User: This binder covers a largely helical face of a recombinase family protein from Bacteria, where nonpolar side chains sit among charged ones, with a loop alongside. Here are both chains.
Target: MADTKSSRVIGYACEDEEIALQVDALRNEGVSIIYMEKNDDLDLRPELDRCLASLTDGDTLIVYGIDRIAKSVRDFITVAVMASGLGASIRSLTQPVDTSGPAGALLVKVLKEVVALEERTLNGPLTERAVS
Starting binder: EEEEEEEEEEEERIERVVELLEQLLEEMAKNKANKVLRRMLRRFIRVIRLRLRRYRRRGGGGGSDIRVIKEYVLDFMPDLLAAILALA

In silico complex, binder last:
Amino acid sequence: MADTKSSRVIGYACEDEEIALQVDALRNEGVSIIYMEKNDDLDLRPELDRCLASLTDGDTLIVYGIDRIAKSVRDFITVAVMASGLGASIRSLTQPVDTSGPAGALLVKVLKEVVALEERTLNGPLTERAVS
Amino acid sequence: EEEEEEEEEEEERIERVVELLEQLLEEMAKNKANKVLRRMLRRFIRVIRLRLRRYRRRGGGGGSDIRVIKEYVLDFMPDLLAAILALA
């Protein structure tokens, strides 16, 4: 039965000049698997997509640094909210970023509410008028 | 009438954001880390609380006032995350 809560620790790494450092650090954390992005195309990150799609409740996604999973603040918000929605948390090894615990959970809740506030602005009457 | 409902929903969501930020500040204060970030958060919360009080006193008749408050909140979030991410 696959409904048992997972407690996997999952790694995501970018293949760059520091790949050996990333892999070594992730292995020292005891990750079950490392999703390794080999393509440096800024618009296409198939291994990140596969990683996020694999997340289940209780998983922890670990990255060497936030800059390896997000290109911007908005990009990070998207990843963090998606992971949280699947029951997973994100942790960085080189920054004090951890979306688990009481403070992390509150931060994610703030981010969700802010995204919802922004969506209502974008979905105003002028934005939804298909026939004009 | 629909504009009044949208303003009330936006005000309620802004209040919810501020309440969550107050809770976050309390959690961060427990370990006494991140003093600069906590000071920035405290100031931001104070400003928004004062603006909400002014908006509520006027009976919500100034739709532009709630939009200004919303824009201020939305502009703060990238700065908050950048400050968190700048911690080494």
């Amino acid at each position: 039965m696959a409904d048992t809560k997972s407690s996997r620790v999952i790694g995501y790494a970018c293949e760059d000049e520091e790949i050996a450092l990333q892999v070594d650090a992730l292995r020292n954390e005891g990750v079950s698997i490392i999703y390794m992005e080999k393509n440096d195309d800024l618009d296409l990150r198939p291994e990140l997509d596969r990683c996020l799609a694999s997340l289940t409740d209780g998983d922890t996604l670990i990255v060497y640094g936030i800059d390896r999973i997000a290109k911007s603040v908005r990009d990070f918000i998207t990843v963090a909210v998606m992971a949280s929605g699947l029951g997973a948390s994100i942790r960085s090894l080189t920054q004090p970023v951890d979306t688990s615990g009481p403070a992390g959970a509150l931060l994610v809740k703030v981010l969700k509410e802010v995204v919802a506030l922004e969506e209502r602005t974008l979905n105003g009457p002028l934005t939804e008028r298909a026939v004009s | 009438e629909e504009e009044e409902e949208e303003e009330e929903e936006e005000e309620e969501r802004i209040e919810r954001v501020v309440e969550l930020l107050e809770q976050l500040l309390e959690e961060m204060a427990k370990n006494k880390a991140n003093k600069v970030l906590r000071r920035m958060l405290r100031r931001f919360i104070r400003v928004i609380r004062l603006r909400l009080r002014r908006y509520r006193r006027r009976g919500g008749g100034g739709g532009s006032d709630i939009r200004v408050i919303k824009e201020y909140v939305l502009d703060f979030m990238p700065d908050l995350l950048a400050a968190i991410l700048a911690l080494a």
How does the binder hold that surface?

Expert: With helices 1 and 3. On helix 1, L20, L21 and L24 lie against the target's K109, V110, A103 and L106, while E9 pairs with the target's R120, and R13 and R16 with its E113. On helix 3, M77, L81, I84 and L85 meet the target's V114, V73, L111, L107 and I66. No laboratory measurements enter this discussion: the structures and the binding effects are all computational predictions.

User: Take R13F/L81I. Is predicted binding lower or higher after these edits?

Expert: Much lower, by prediction. In the starting design, R13 forms a salt bridge with the target's E113 and touches A116 and L117, while L81 sits against V73 and L111. The variant's modelled placement is too uncertain to read new contacts. Phenylalanine lacks the charge that pairs with E113, which may matter, but the two edits are not separated. The start remains the working design.

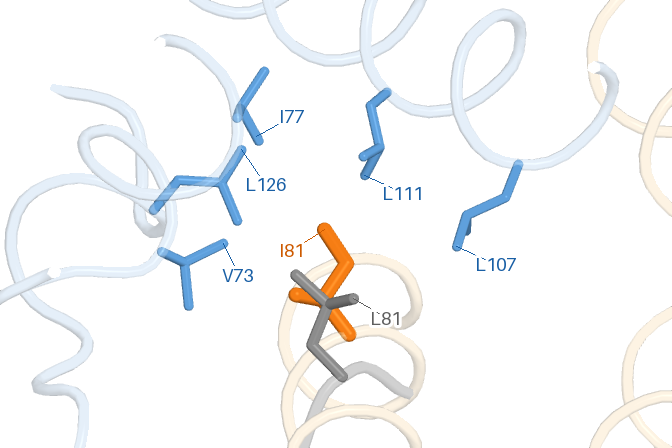
L81I in close-up, with the old side chain gray, the new one orange, and the target's V73, I77, L107, L111 and L126 blue. The close-ups each come from a single predicted structure, whose polar contacts are dashed; only those that persist from model to model count as bonds in the text.

User: Say we engineer L81A/L85V into the binder, both on helix 3. Predicted gain, loss, or no real change?

Expert: A predicted loss. L81 touches the target's V73 and L111, but A81 keeps only V73. L85 rests on I66, whereas V85 merely grazes I66, P96 and V97. Neighboring I84 picks up V97, without rescuing the variant. Both new side chains are smaller, so lost nonpolar contact is a likely reason. The working design stays as it is.

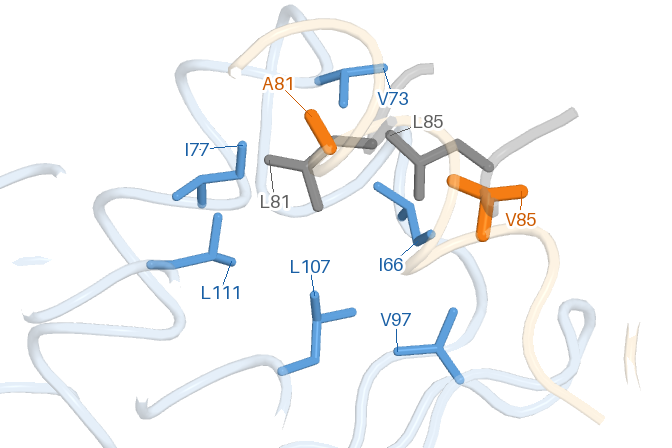
L85V and L81A in close-up, with the target's I66, V73, I77, V97, L107 and L111.

User: Is E10F/M77Y/L85D expected to be affinity-enhancing or affinity-reducing?

Expert: Expected to be strongly reducing. Beforehand, E10 on helix 1 only grazes the target's L117, while M77 and L85 on helix 3 rest against V114 and I66. Afterward no pose is reliable enough to compare. Aspartate puts a charge where L85 met nonpolar I66, a plausible problem, though the other two edits may share the blame. Nothing is carried forward.

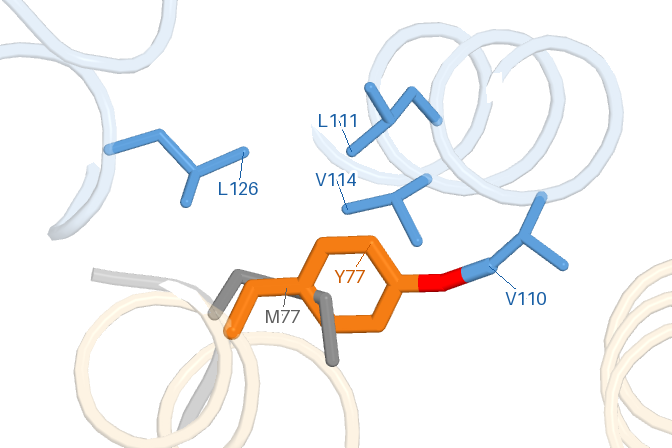
M77Y in close-up, with the target's V110, L111, V114 and L126.

User: Does the L21M/A82K variant lose predicted affinity for the target?

Expert: No, predicted affinity is about the same. On helix 1, M21 keeps L21's contact with the target's V110, presumably because both side chains are nonpolar and similar in size. On helix 3, position 82 has no steady target contact as alanine or lysine. R13 does lose its contact with A116. The working design is unchanged.

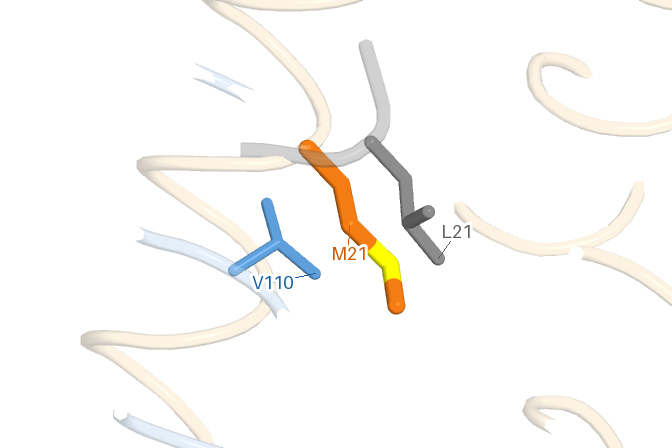
L21M in close-up, with the target's V110.

User: What consequence does N31E/L81V have for predicted binding?

Expert: Binding is predicted to become stronger. N31, late in helix 1, has no steady target contact, and neither does E31. On helix 3, V81 keeps L81's contacts with the target's V73 and L111 and adds F76 and I77. E10 also gains L117. The wider nonpolar contact at 81 may explain the gain, though N31E comes with it. Both edits join the working design.

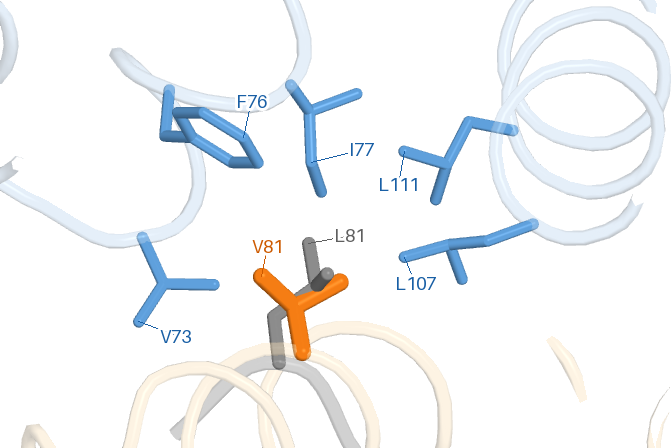
L81V in close-up, with the target's V73, F76, I77, L107 and L111.

User: Does P78E/L87T cost us anything in predicted binding?

Expert: No, it gains predicted binding. On helix 3, P78 only brushes the target's V73 and R74, while E78 rests firmly on V73. In the loop after it, L87 has no steady contact in the working design, and T87 settles against P96. R13 swaps A116 for R120, a like charge, and V81 loses L111. The new contacts at 78 and 87 may outweigh those changes, but their shares are unknown. Both edits are carried forward.

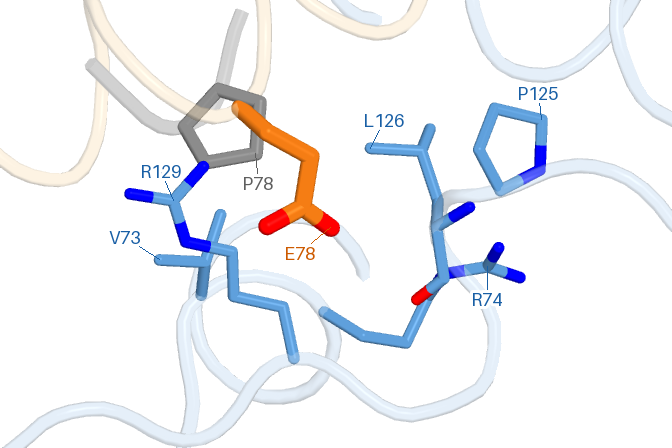
P78E in close-up, with the target's V73, R74, P125, L126 and R129.

User: Next, R13M/L74V. Is predicted binding lower or higher?

Expert: Neither; it is predicted to be essentially the same. R13 now touches the target's L117 and R120, and M13 touches those plus A116. Uncharged methionine also removes the like charge near R120. On helix 3, L74 grazes V114, L117 and E118, while V74 sits more firmly on V114 and E118. Elsewhere E9 gains R120 and V81 regains L111, but E78 loses V73, so gains and losses may cancel. The working design stands.

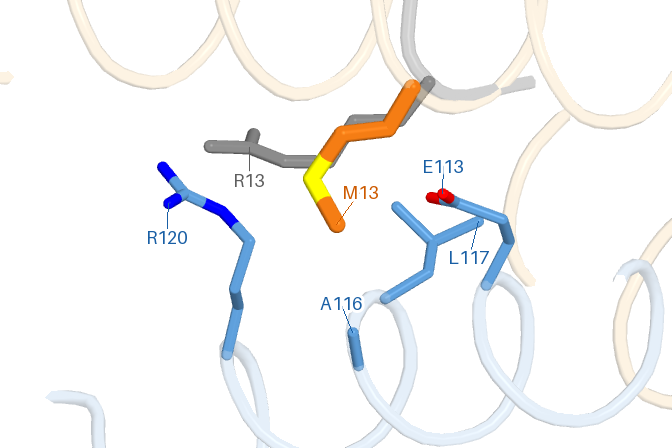
R13M in close-up, with the target's E113, A116, L117 and R120.

User: Say we engineer V17S/L21I into helix 1. Predicted gain, loss, or no real change?

Expert: A large predicted loss. V17 touches the target's E113 and L21 touches V110 in the working design; the variant has no dependable pose in which to trace either. Serine is smaller and more polar than valine, so it may suit this largely nonpolar stretch poorly. L21I stays nonpolar, but its share cannot be isolated. Neither edit is kept.

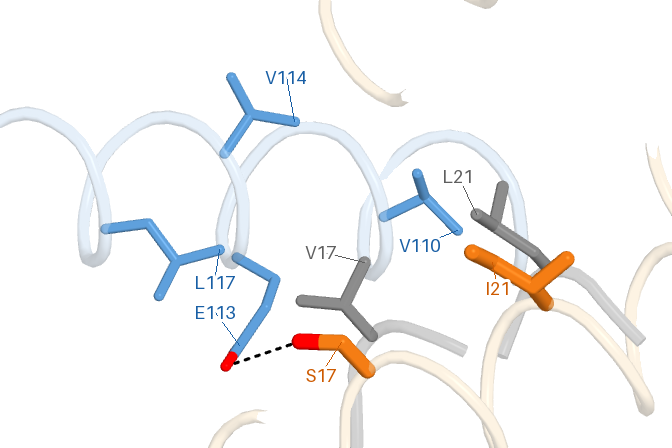
V17S and L21I in close-up, with the target's V110, E113, V114 and L117.

User: Is E7L/E10N expected to be affinity-enhancing or affinity-reducing?

Expert: Expected to be neither. Position 7, early in helix 1, lacks steady target contact with either residue. E10 grazes the target's L117 and R120, while N10 rests on L117. R13 turns from R120 back to A116 and its salt bridge with E113, yet the prediction does not improve, and the contacts do not say why. The working design is unchanged.

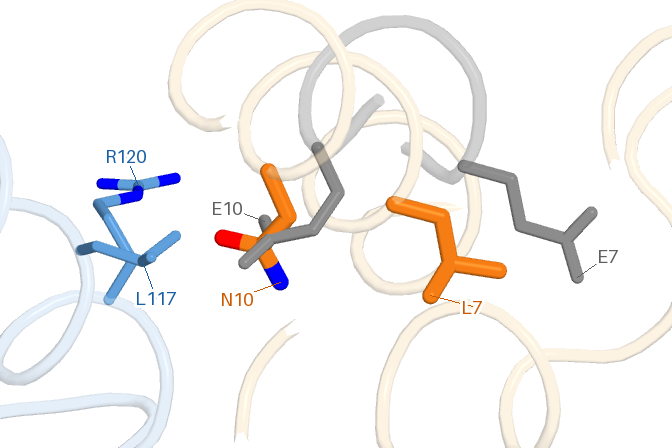
E10N and E7L in close-up, with the target's L117 and R120.

User: Does the E27V/E31A/A88V variant lose predicted affinity?

Expert: No, predicted affinity is preserved. On helix 1, V27 keeps all of E27's contacts: the target's P102, A103 and L106. E31 only brushes P102 and A103, and A31 lets them go. At the chain's end, position 88 grazes T94 either way. R13 regains its E113 salt bridge and R16 touches E113. The retained contacts at 27 fit the flat result. Nothing is carried forward.

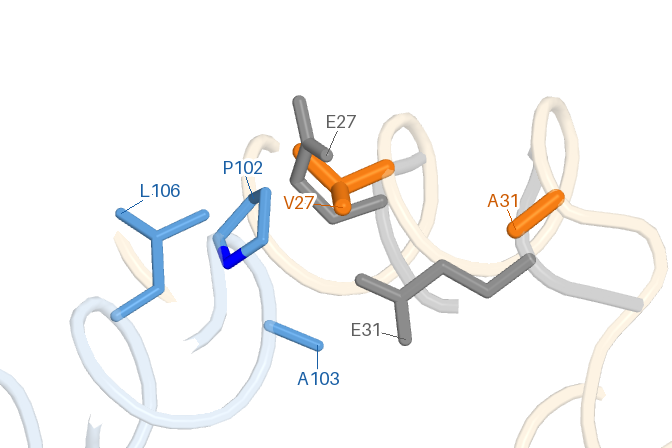
E27V and E31A in close-up, with the target's P102, A103 and L106.

User: What consequence does R13M/E27Q have for predicted binding?

Expert: None; predicted binding is essentially unchanged. M13 holds the target's L117 and R120 as R13 does, and adds A116. Q27 keeps P102, A103 and L106. Glutamine is uncharged but close to glutamate in size, which may be why those contacts survive. The working design keeps R13 and E27.

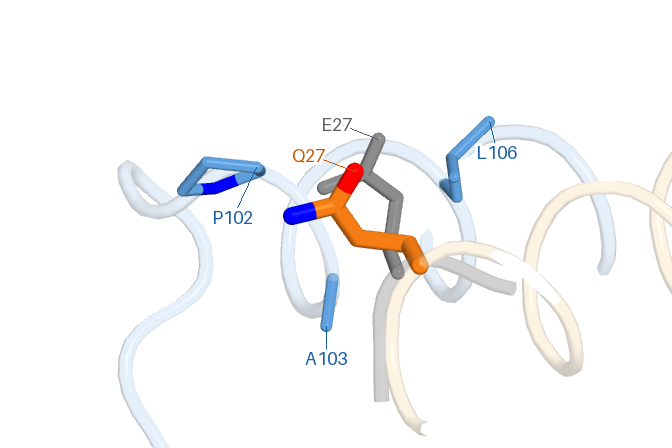
E27Q in close-up, with the target's P102, A103 and L106.

User: Does V17I/N34D/M77V cost us anything in predicted binding?

Expert: No, it gains predicted binding. On helix 1, V17 touches the target's E113, and I17 adds V114. On helix 3, V77 keeps M77's hold on V110 and V114. Position 34, in a loop, has no steady contact before or after. R13 leaves R120 for A116 and a salt bridge with E113, while I14 loses L117. Isoleucine's extra nonpolar bulk may help, but no edit is isolated. All three join the working design.

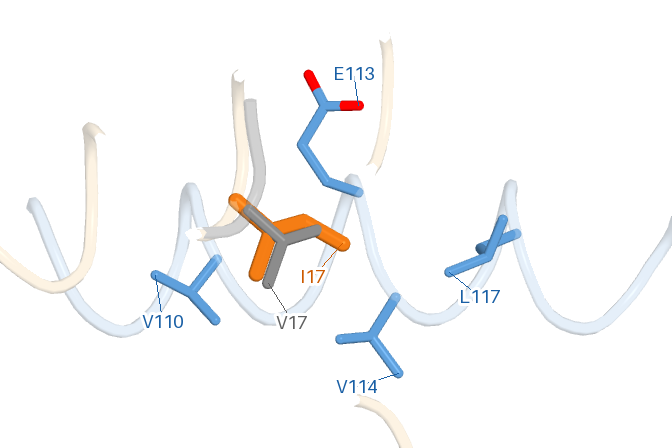
V17I in close-up, with the target's V110, E113, V114 and L117.

User: With K35P/L74V/A82G, is predicted binding lower or higher?

Expert: Neither; the prediction is about level. K35, on helix 2, has no steady target contact, and P35 has none either. On helix 3, V74 keeps L74's contacts with the target's V114 and E118 but drops L117, perhaps because valine is smaller. Position 82 just grazes V73 both ways. The working design stays put.

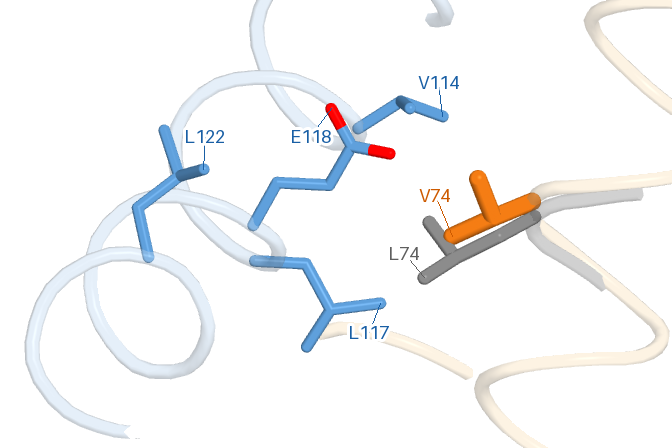
L74V in close-up, with the target's V114, L117, E118 and L122.

User: Say we engineer L21M/V77M/E78L. Predicted gain, loss, or no real change?

Expert: A predicted loss. M21 still meets the target's V110, and M77 still meets V110 and V114. E78 has a salt bridge with R74 and a like charge near E118; uncharged L78 gives up both and rests on R74. I14 gains L117 and L24 gains L107, but L74 loses V114. The lost salt bridge may contribute, though the contacts do not settle which edit costs most. None is kept.

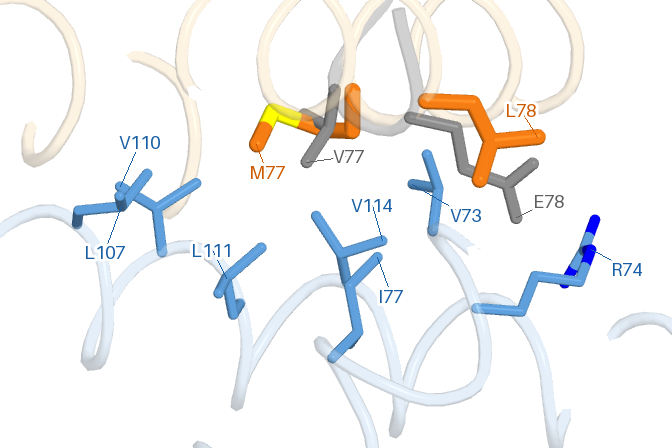
E78L and V77M in close-up, with the target's V73, R74, I77, L107, V110, L111 and V114.

User: Is R16K/I17V/A82P expected to be affinity-enhancing or affinity-reducing?

Expert: Expected to be strongly reducing. Yet K16 keeps R16's salt bridge with the target's E113, V17 keeps I17's contacts with E113 and V114, and P82 meets V73 more firmly than A82 does. Elsewhere, E10 loses L117 and L85 trades F76 for Q95. These contacts hardly explain so large a drop. Proline often fits poorly within a helix, which makes A82P a suspect, no more. The working design is retained.

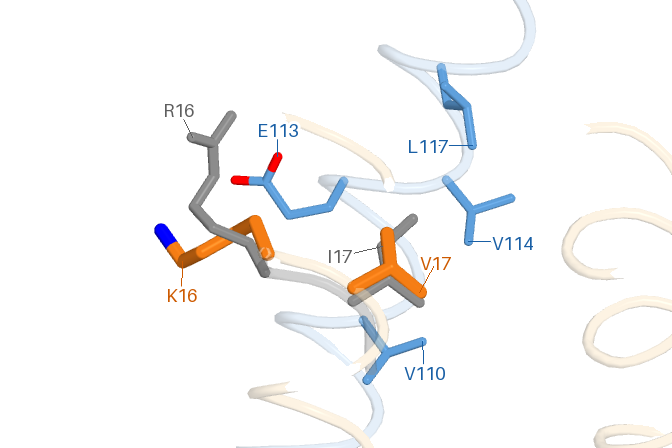
I17V and R16K in close-up, with the target's V110, E113, V114 and L117.

User: Does the Q23D/E31W/V81M variant lose predicted affinity?

Expert: Yes, affinity is predicted to be lost. D23 keeps Q23's contact with the target's L106. E31 now hydrogen-bonds to the backbone of A103; W31 loses that bond and rests on P102. On helix 3, M81 keeps V73 and F76 and adds L107 and L111, but L74 loses V114 and L85 loses F76. The missing hydrogen bond may contribute, though the edits are not separated. None is adopted.

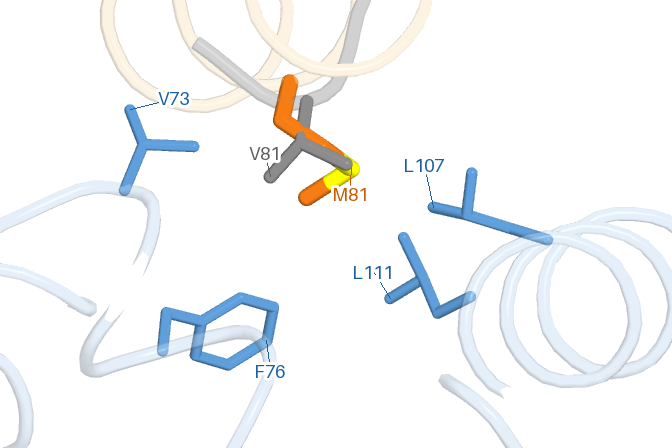
V81M in close-up, with the target's V73, F76, L107 and L111.

User: What consequence does E10N/A88Q have for predicted binding?

Expert: None; predicted binding holds level. N10 rests on the target's L117 just as E10 does, and position 88 still only grazes T94. I14 gains L117, and K70's side chain gains a hydrogen bond to L117's backbone, with no visible benefit. E10's charge has no recorded partner here, which may be why losing it is harmless. The working design is unchanged.

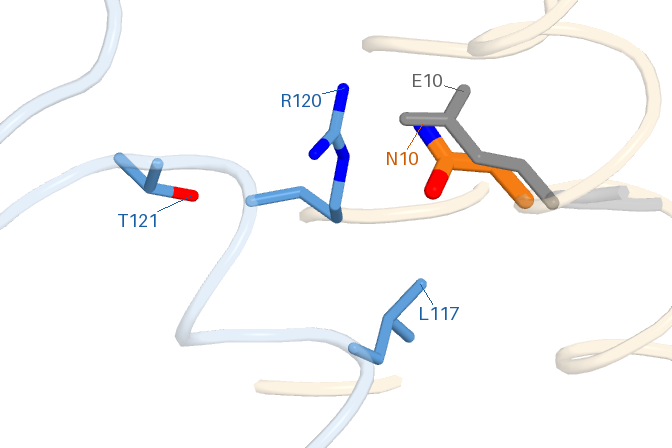
E10N in close-up, with the target's L117, R120 and T121.

User: Does L74I/E78L/D79E, all on helix 3, cost us anything in predicted binding?

Expert: No cost; predicted binding holds. I74 keeps L74's contacts with the target's V114, L117 and E118. L78 loses the salt bridge with R74 but touches it still, and sheds the like charge near E118; those effects may offset. Position 79 has no steady contact either way. The working design keeps its residues.

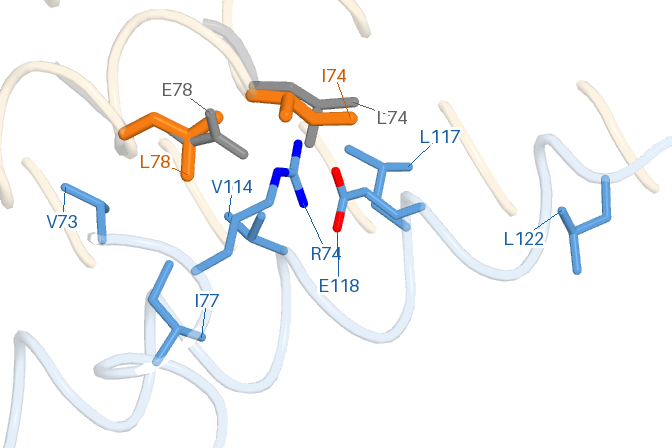
L74I and E78L in close-up, with the target's V73, R74, I77, V114, L117, E118 and L122.

User: And E71S/D75Q, also on helix 3: is predicted binding lower or higher?

Expert: Neither; it is predicted to be essentially the same. Neither position has a steady target contact before or after, so removing these two negative charges probably disturbs little at the interface. The working design remains as it was.

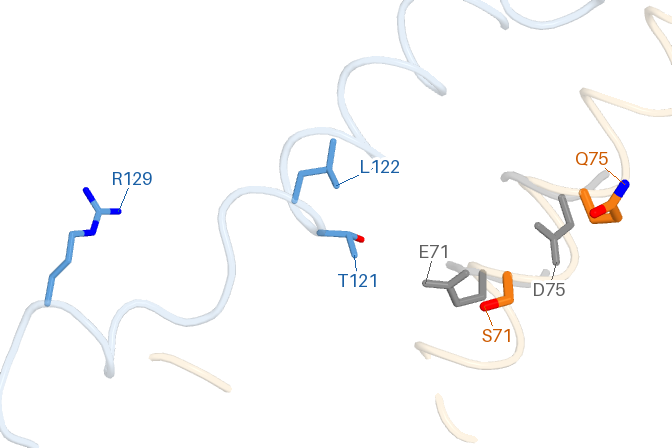
E71S and D75Q in close-up, with the target's T121, L122 and R129.

User: Where does that leave the best design?

Expert: It is the working design with N31E/L81V, P78E/L87T and V17I/N34D/M77V, predicted to bind far better than the start.
Final binder: EEEEEEEEEEEERIERIVELLEQLLEEMAKEKADKVLRRMLRRFIRVIRLRLRRYRRRGGGGGSDIRVIKEYVLDFVEDLVAAILATA

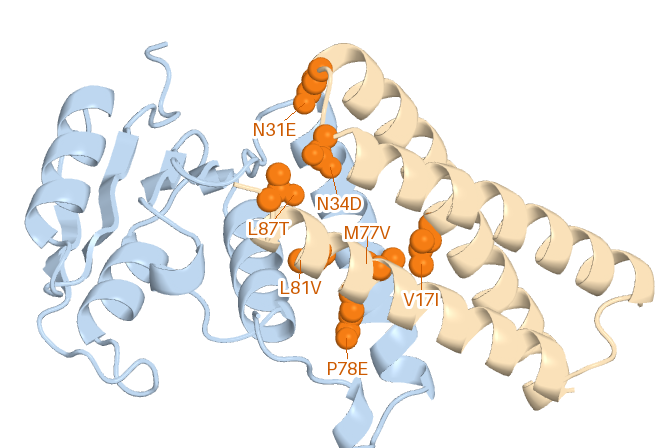
The whole final complex, with the target pale blue, the binder pale orange, and side chains that differ from the start shown as orange spheres.

User: So what does this target want from a binder?

Expert: The predictions favor two helices with nonpolar side chains facing the target's nonpolar ones. On helix 1, I17, L20, L21 and L24 cover V114, V110 and L106. On helix 3, L74, V77, V81, I84 and L85 cover V114, V110, V73, F76, L107 and I66.

Shape matters as well as greasiness. At 81, valine arrives with a gain, while alanine, isoleucine and methionine all appear in losing variants. At 17, isoleucine comes with a gain, and serine and valine with large losses. At 77, valine is favored over methionine, and tyrosine falls in a large loss. None of these was tested alone, so they are leanings.

Charge should answer charge: E9 faces R120, and R13 and R16 face E113. E78 pairs with R74, but leucine there is level in one variant and part of a loss in another. R13 tolerates methionine, though phenylalanine appears in a large loss. Positions 10, 27 and 74 accept several replacements that keep most of their contacts.

Best avoided are a charge at 85, beside I66, and shrinking 81 and 85 together. Proline at 82 also deserves caution, though its effect was never isolated.